User: The target is integration host factor subunit alpha from Nitrospirota.

Target sequence: MRKMDLANEVFEKTGISKKEASDIVEIILNTLKDTLHAGETVKIAGFGNFVVRSKKLRKGRNPKTGEEIDIAPRRVITFRPSQVFKSYVNQAAVSGTQEGSSQSQSPAV

Starting minibinder: PSPIQRVKLIIKILKLLIKYVKKGYFDADIEFDEDGNVKKLKAKPLKKKKKLSKKEIEEIVEMIEFMIKMFKVLLEELEEEEN

A model of the two together, with the target as the first chain:
Amino acid sequence: MRKMDLANEVFEKTGISKKEASDIVEIILNTLKDTLHAGETVKIAGFGNFVVRSKKLRKGRNPKTGEEIDIAPRRVITFRPSQVFKSYVNQAAVSGTQEGSSQSQSPAV
Amino acid sequence: PSPIQRVKLIIKILKLLIKYVKKGYFDADIEFDEDGNVKKLKAKPLKKKKKLSKKEIEEIVEMIEFMIKMFKVLLEELEEEEN
Repeated sequence: MRKMDLANEVFEKTGISKKEASDIVEIILNTLKDTLHAGETVKIAGFGNFVVRSKKLRKGRNPKTGEEIDIAPRRVITFRPSQVFKSYVNQAAVSGTQEGSSQSQSPAV
Repeated sequence: PSPIQRVKLIIKILKLLIKYVKKGYFDADIEFDEDGNVKKLKAKPLKKKKKLSKKEIEEIVEMIEFMIKMFKVLLEELEEEEN
């Protein structure tokens, strides 16, 4: 998948010019790269966050033998939907006219 | 975790999210190991499942699919930077 293919989809879905679509895709990709290289949380406006959490070493027990065992630390990623996205999903079925008479824009780019 | 590993995991999460949106489940906690396999999944049905039409579900899925395409392009660019 190339950047040009993404820009064409933005053009087809929003009706903005192909140049504007290309500029938006470039800005988004560069912003994501900078965020990833800085080690920061990746945030997608209007959608949600991908959060990295570390689980610490803990001691557990084998319930059959009673032996103490170590549970190794590990990393996990949790997706947390934004309030905006949750509200959109929950409200779209009731009324299609909230803030987005959405003829012009998809979720923030 | 490296940027590449983070993006690969984001793509896996988005693909799994499509499945839950199609079933009417949205609010989910998904736990992945370092290899990107699903370790734990808790999904909650939407309280008003009956109110989402098939068209509304398709629109949400299309948005998520576009995000997957975007992260795949980003992954290719990150992989090129490491070479």

Model: All structures and binding outcomes here come from computed models of the complex, not from measurements.

User: Can you tell me if the binder changes E77->G and L78->P weaken binding?

Model: Yes, predicted binding is weaker. Neither version docks reliably, so contacts cannot explain it, but glycine and proline may destabilize the binder's second helix, where both sit. The starting design remains the parent sequence.

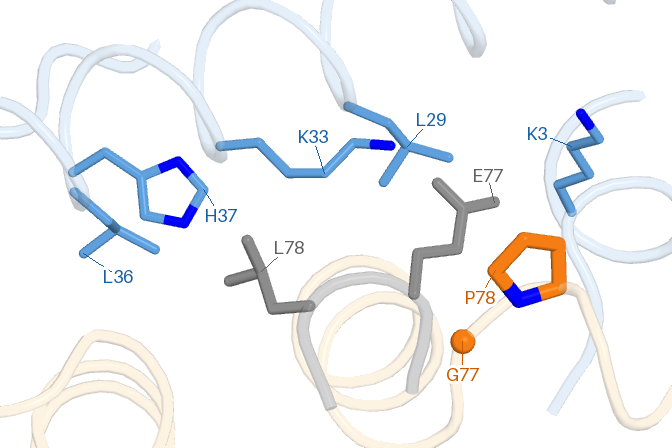
E77->G and L78->P near target K3, K33, L36 and H37, with old side chains gray, new ones orange and target residues blue. The close-ups each come from a single predicted structure, whose polar contacts are dashed; the discussion ignores those that don't recur across predictions.

User: Does a candidate with K51->V and M70->H gain or lose affinity?

Model: It loses predicted affinity and is dropped. There is still no dependable pose. Replacing a hydrophobic methionine in the second helix with polar histidine may be costly, though the loop change could also contribute.

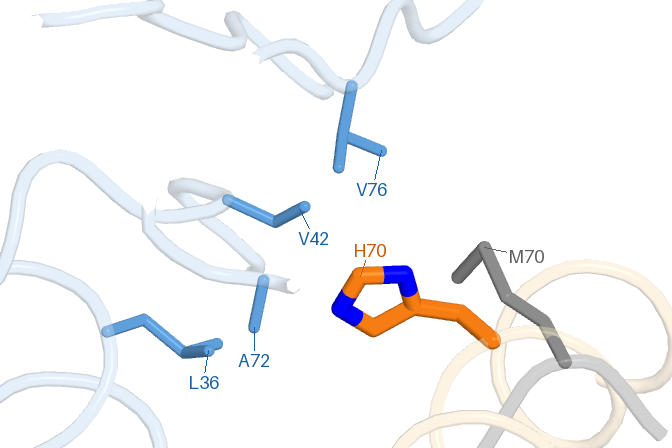
M70->H with target L36, V42, A72 and V76, the old binder overlaid on the new pose.

User: True or false: L46->Y with K51->W would favor binding.

Model: False; modelled binding is about the same. Two aromatic loop residues leave the binder's placement uncertain, and neither is kept.

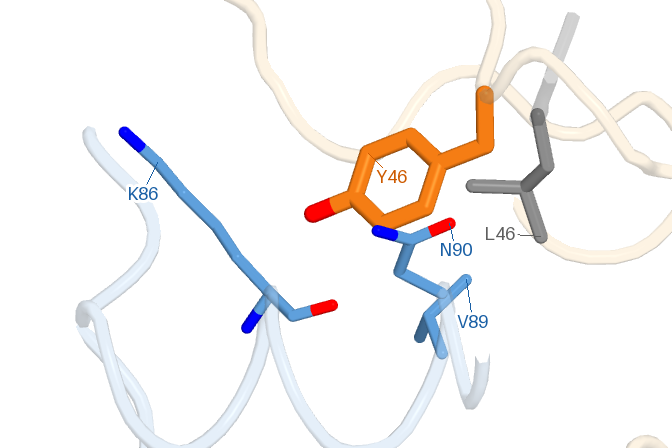
L46->Y beside target K86, V89 and N90.

User: Is binding impaired by K49->G?

Model: No, it is predicted to be preserved. Removing this loop side chain does not settle the docking, and the parent sequence stands.

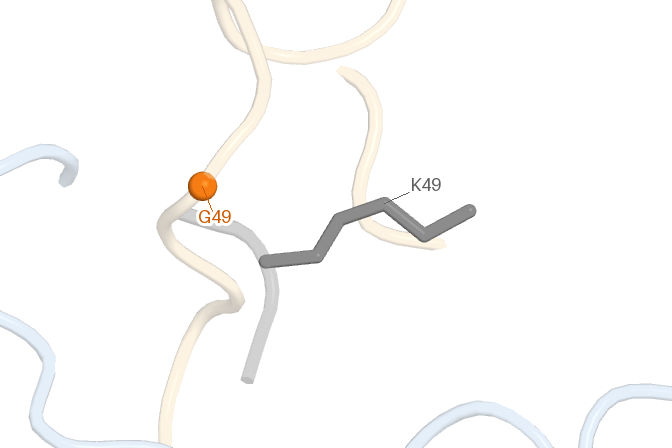
K49->G, with the old binder overlaid on the new pose and no target residue near enough to draw.

User: Do P1->M and R6->T make this a weaker binder?

Model: Stronger, in fact, according to the prediction, and a defined pose emerges. The binder's terminal M1 rests against target R75, while T6 in the first helix meets target L36. Threonine may suit that leucine better than a long, charged arginine does, but neither change appears alone. Both enter the parent sequence.

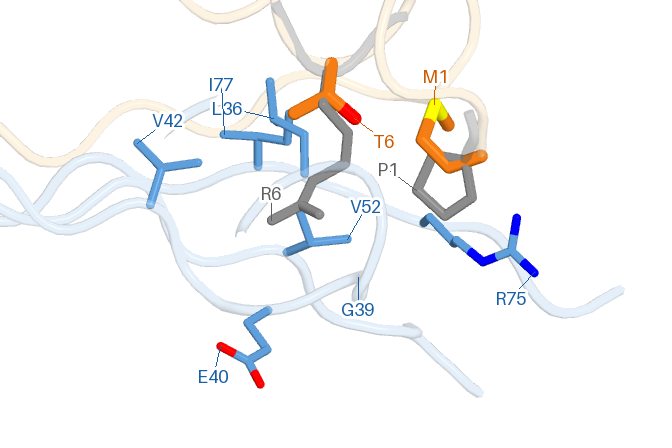
P1->M and R6->T with target L36, V52, R75 and I77.

User: Explain whether E62->D gains or loses affinity.

Model: Neither; computed affinity is conserved. Both acids, on the second helix, only graze target K13. Binder E34 loses its backbone hydrogen bond to target R75 without evident cost. E62 stays.

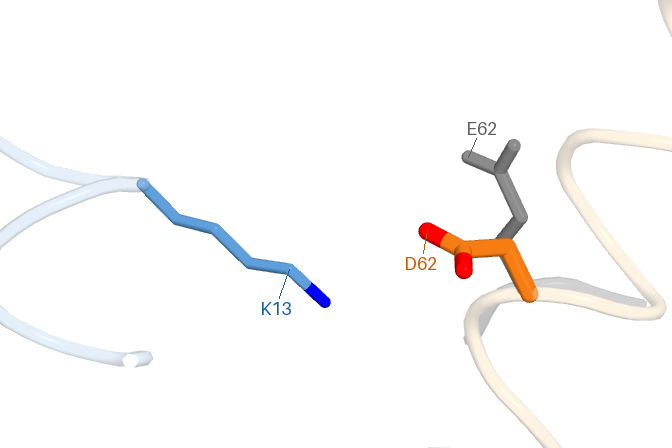
E62->D beside target K13.

User: True or false: D27->E with D33->T would favor binding.

Model: False; expected binding is essentially unaffected. In the binder's first strand, position 27 loses its salt bridge to target K86, and position 33 its faint contact with target R75 and V76. Backbone bonds to target R75 and I77 also disappear, perhaps offset by a new salt bridge from binder E62 to target K13. Neither change is kept.

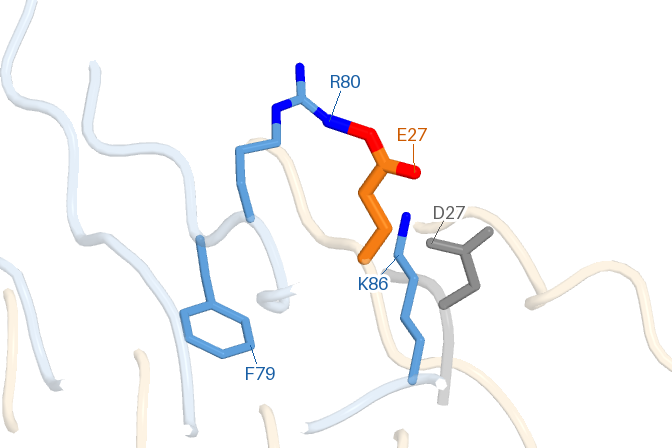
D27->E with target F79, R80 and K86.

User: Is binding impaired by A28->I and K51->H?

Model: Not at all; it is enhanced in the model, and both are adopted. Direct contacts explain little: strand residue I28 skims target F79 and P81 as alanine does, and loop residue H51 just reaches target A93. The benefit may be indirect. Binder L17 and L46 gain packing against target F47 and V89 respectively, and binder D33 pairs with target R74, although binder F26 loses some packing.

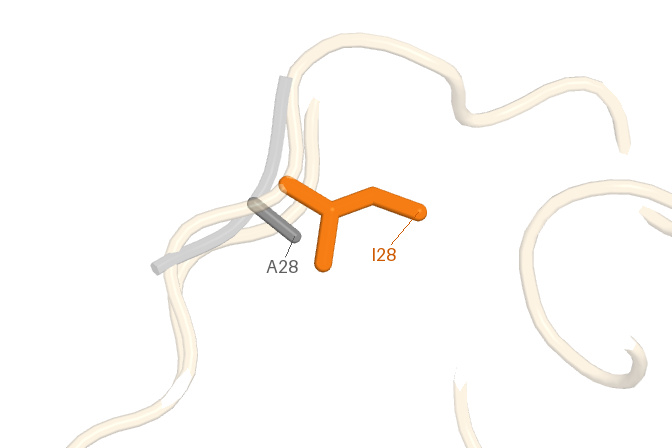
A28->I, with no target residue near enough to draw.

User: I wonder whether F26->V weakens binding.

Model: Not weaker, just equivalent in the prediction. Either loop residue leans on target V89, suggesting that a smaller hydrophobic group suffices there. The parent sequence retains F26.

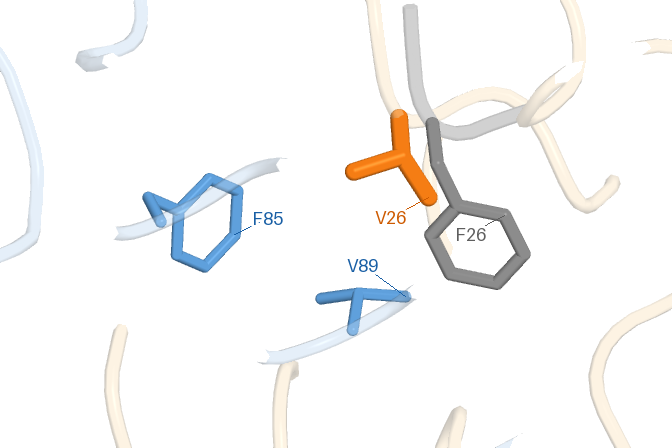
F26->V with target F85 and V89.

User: Does combining M1->K, E34->L and F66->N gain or lose affinity?

Model: It loses a great deal of predicted affinity, along with any reliable pose, and is discarded. In the parent sequence, M1 contacts target V52 and R75, loop residue E34 bonds to the backbone of target R75, and helical F66 covers target L6, E9 and V10. Lysine may repel that arginine, and asparagine lacks the ring's broad nonpolar surface, but the effects cannot be separated.

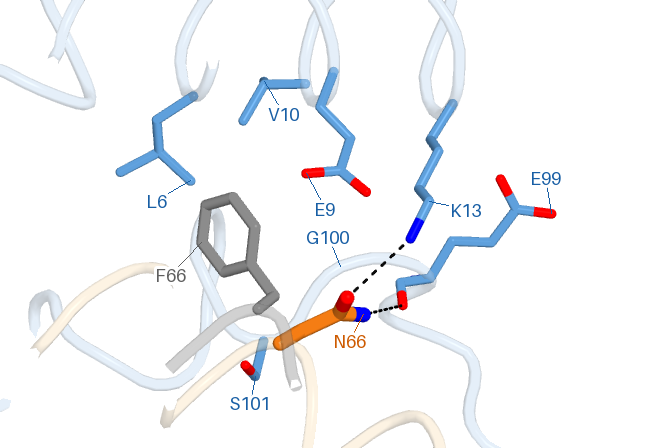
F66->N with target L6, E9, V10 and K13.

User: True or false: M1->P with M70->I would favor binding.

Model: False; the pair is predicted to disfavor it, so both methionines stay. Binder position 1 keeps target R75 but loses V52, while position 70 keeps target L6 but loses L32. The first strand's backbone bonds to target I77 and F79 also go. Methionine's reach may matter at either site.

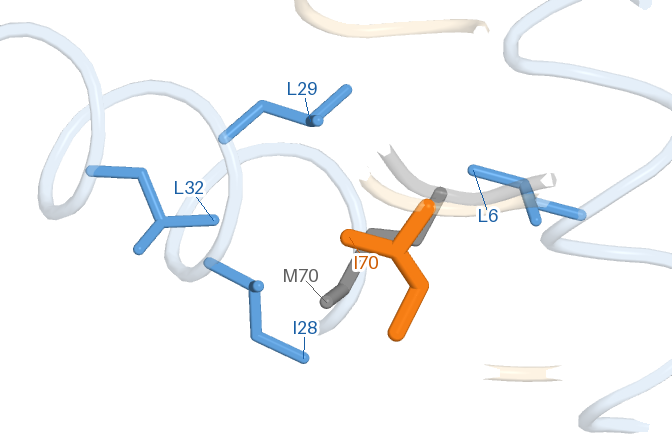
M70->I among target L6, I28, L29 and L32.

User: Is binding impaired by L17->M, D29->N and L46->P?

Model: No, modelled binding is preserved. In the first helix, M17 lies against target F47 and F79 just as leucine does. Strand position 29 remains marginal near target F79 and R80, and proline loosens the loop's contact with target V89. The parent sequence is unchanged.

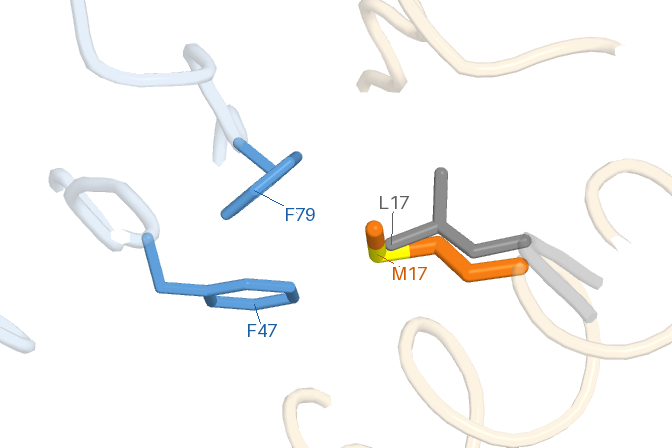
L17->M with target F47 and F79.

User: Would I64->N, F71->A and E77->K make a weaker binder?

Model: Yes, far weaker by prediction, with no trustworthy docking, so none is kept. All sit in the second helix. In the parent sequence, I64 meets target F47, F71 nestles against target L32, V42 and I44, and E77 forms salt bridges with target K3 and K33. Lost hydrophobic packing and a lysine facing other lysines are both plausible causes.

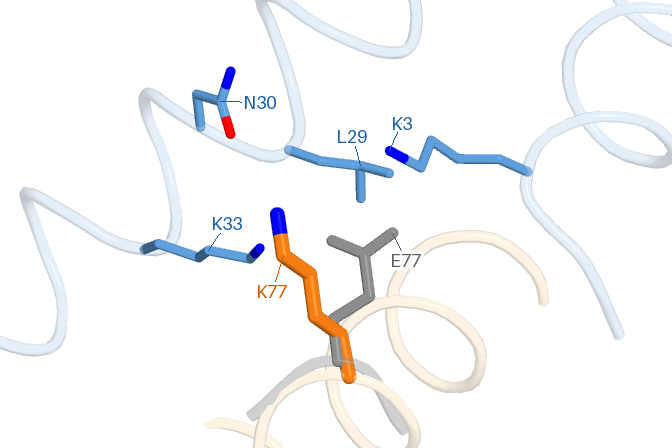
E77->K with target K3, L29, N30 and K33, the candidate overlaid on the earlier pose.

User: Explain whether F32->L gains or loses affinity.

Model: It gains predicted affinity by a large margin and becomes the parent sequence. This first-strand position keeps its backbone hydrogen bond to target I77, and leucine adds side-chain packing against that same residue. It probably fits beside the paired strands better than the bulkier ring. Elsewhere, binder D27 gains contact with target K86, and binder K50 bonds to the backbone of target N90.

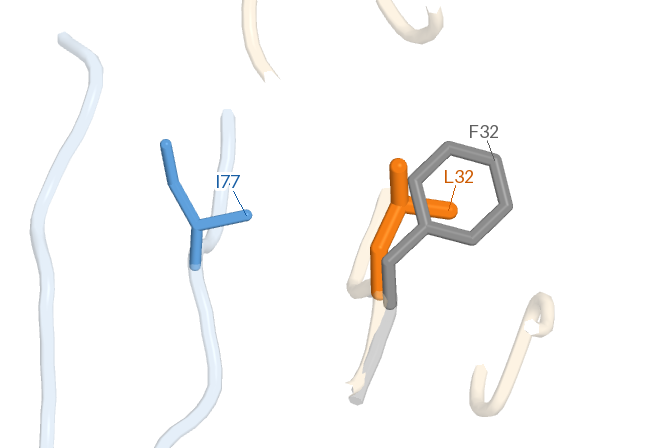
F32->L beside target I77.

User: True or false: I30->V would favor binding.

Model: False; computed binding hardly moves. This strand position bonds to target F79 through the backbone, which valine can do equally well. A salt bridge appears between binder E31 and target R53 without clear benefit, and I30 stays.

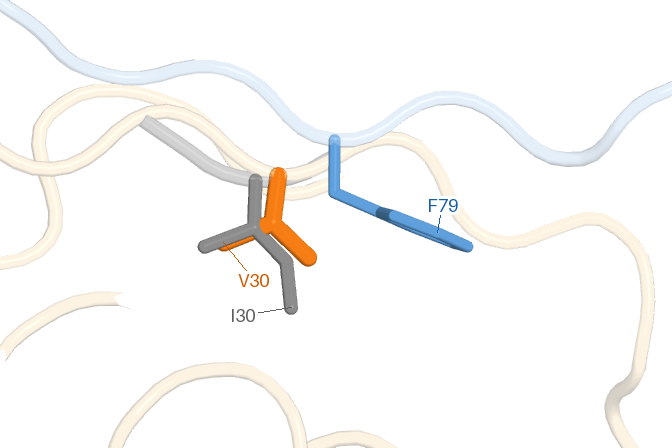
I30->V beside target F79.

User: Is binding impaired by L17->Q?

Model: Yes, it is predicted to be impaired, so L17 remains. Glutamine still touches target F47 and F79, but its polar amide probably suits those rings poorly, whereas nonpolar methionine is tolerated in an earlier candidate. The bond from binder K50 to target N90 is also lost.

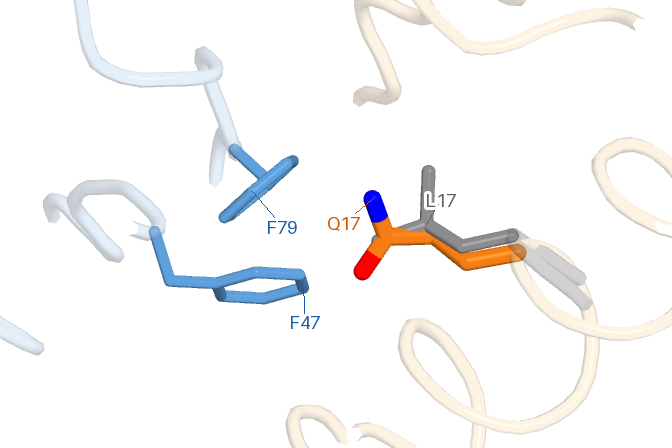
L17->Q with target F47 and F79.

User: Can you tell me if L46->P, E56->L and M67->I weaken binding?

Model: They strengthen it in the model, and all are carried forward. On the second helix, L56 settles against target A92, which glutamate only brushes, while I67 keeps target F47 but gives up I44. Loop residue P46 lets go of target V89. The new nonpolar contact at position 56 is a plausible contributor, but no candidate isolates it.

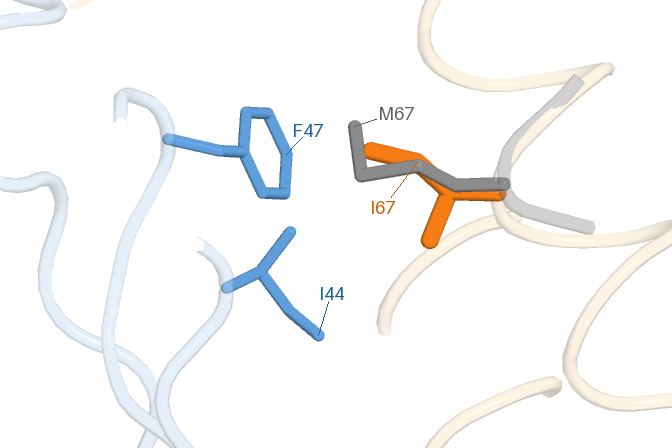
M67->I with target I44 and F47.

User: Does I30->V with K39->L gain or lose affinity?

Model: Neither; expected affinity is conserved. Binder V30 again maintains the backbone bond to target F79. In the second strand, L39 only skims target V76, where lysine has no lasting contact. Neither is adopted.

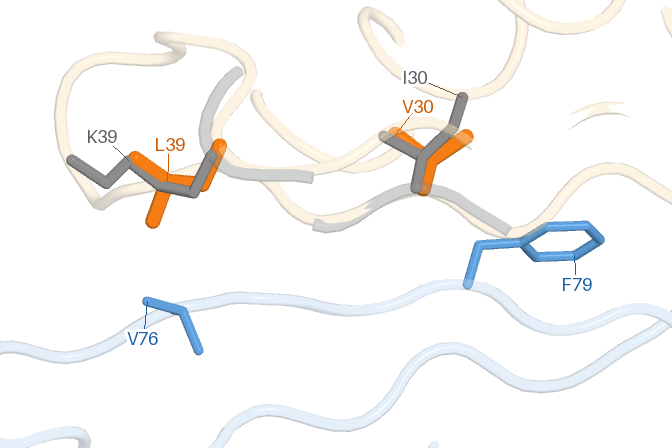
I30->V and K39->L with target V76 and F79.

User: True or false: I64->V, L74->D and L78->K would favor binding.

Model: False; they are predicted to disfavor it severely, leaving no dependable pose, and are rejected. In the parent sequence's second helix, L74 lies against target L32, K33 and L36, I64 meets target F47, and L78 is peripheral. Burying aspartate against leucines is a likely cause, although the other changes may share the blame.

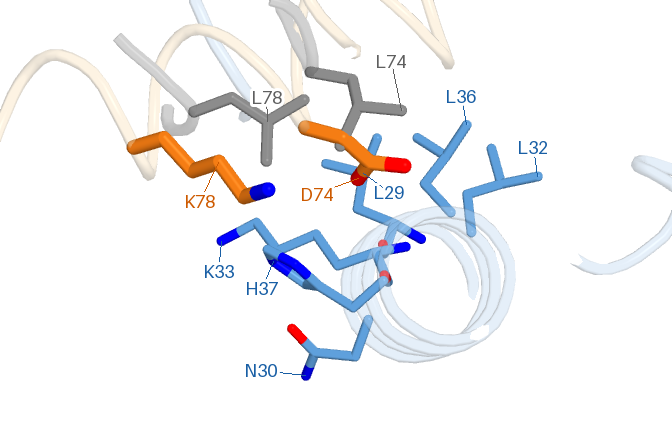
L74->D and L78->K with target L32, K33, L36 and H37, the candidate overlaid on the earlier pose.

User: Which design comes out best overall?

Model: The one carrying P1->M, R6->T, A28->I, F32->L, L46->P, K51->H, E56->L and M67->I. It has a confidently modelled interface and is predicted to bind far better than the start.

Final sequence: MSPIQTVKLIIKILKLLIKYVKKGYFDIDIELDEDGNVKKLKAKPPKKKKHLSKKLIEEIVEMIEFIIKMFKVLLEELEEEEN

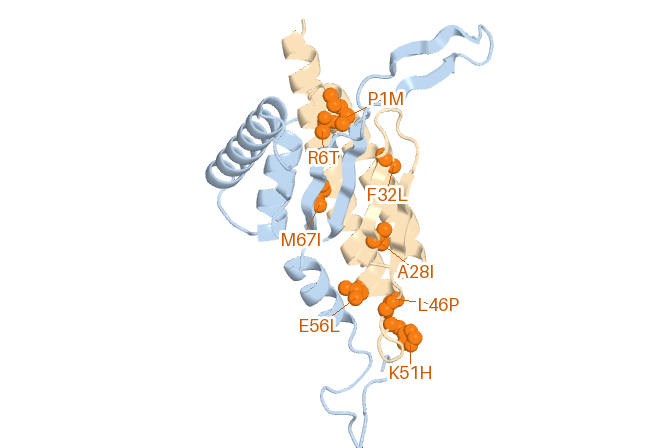
The final complex, with the target pale blue, the binder pale orange and side chains that differ from the start as orange spheres.

User: What does this target want from a binder?

Model: The predictions favor two helices with hydrophobic faces, plus a strand that pairs with the target's. On the binder's first helix, I10, I13, L14 and L17 cover the patch formed by target F47, F50, I77 and F79. On the second, M63, I64 and I67 gather around target F47, while the large nonpolar F66, M70, F71 and L74 span target L6, L32, L36, V42 and I44.

Binder positions 30, 32 and 34 make backbone bonds to target F79, I77 and R75. Position 30 accepts isoleucine or valine, and leucine over phenylalanine at 32 is the clearest single predicted gain. Around the edges, the models favor acids facing basic residues: binder E31 with target R53 and K55, and binder E77 with target K3 and K33. Binder M1, T6 and L56 add packing, though each arrives with other changes.

The predictions argue against a polar residue at binder position 17. Combined changes also warn against polar or much smaller residues at 64, 66, 70, 71 and 74, a positive charge at 77, and helix breakers near the end of the second helix.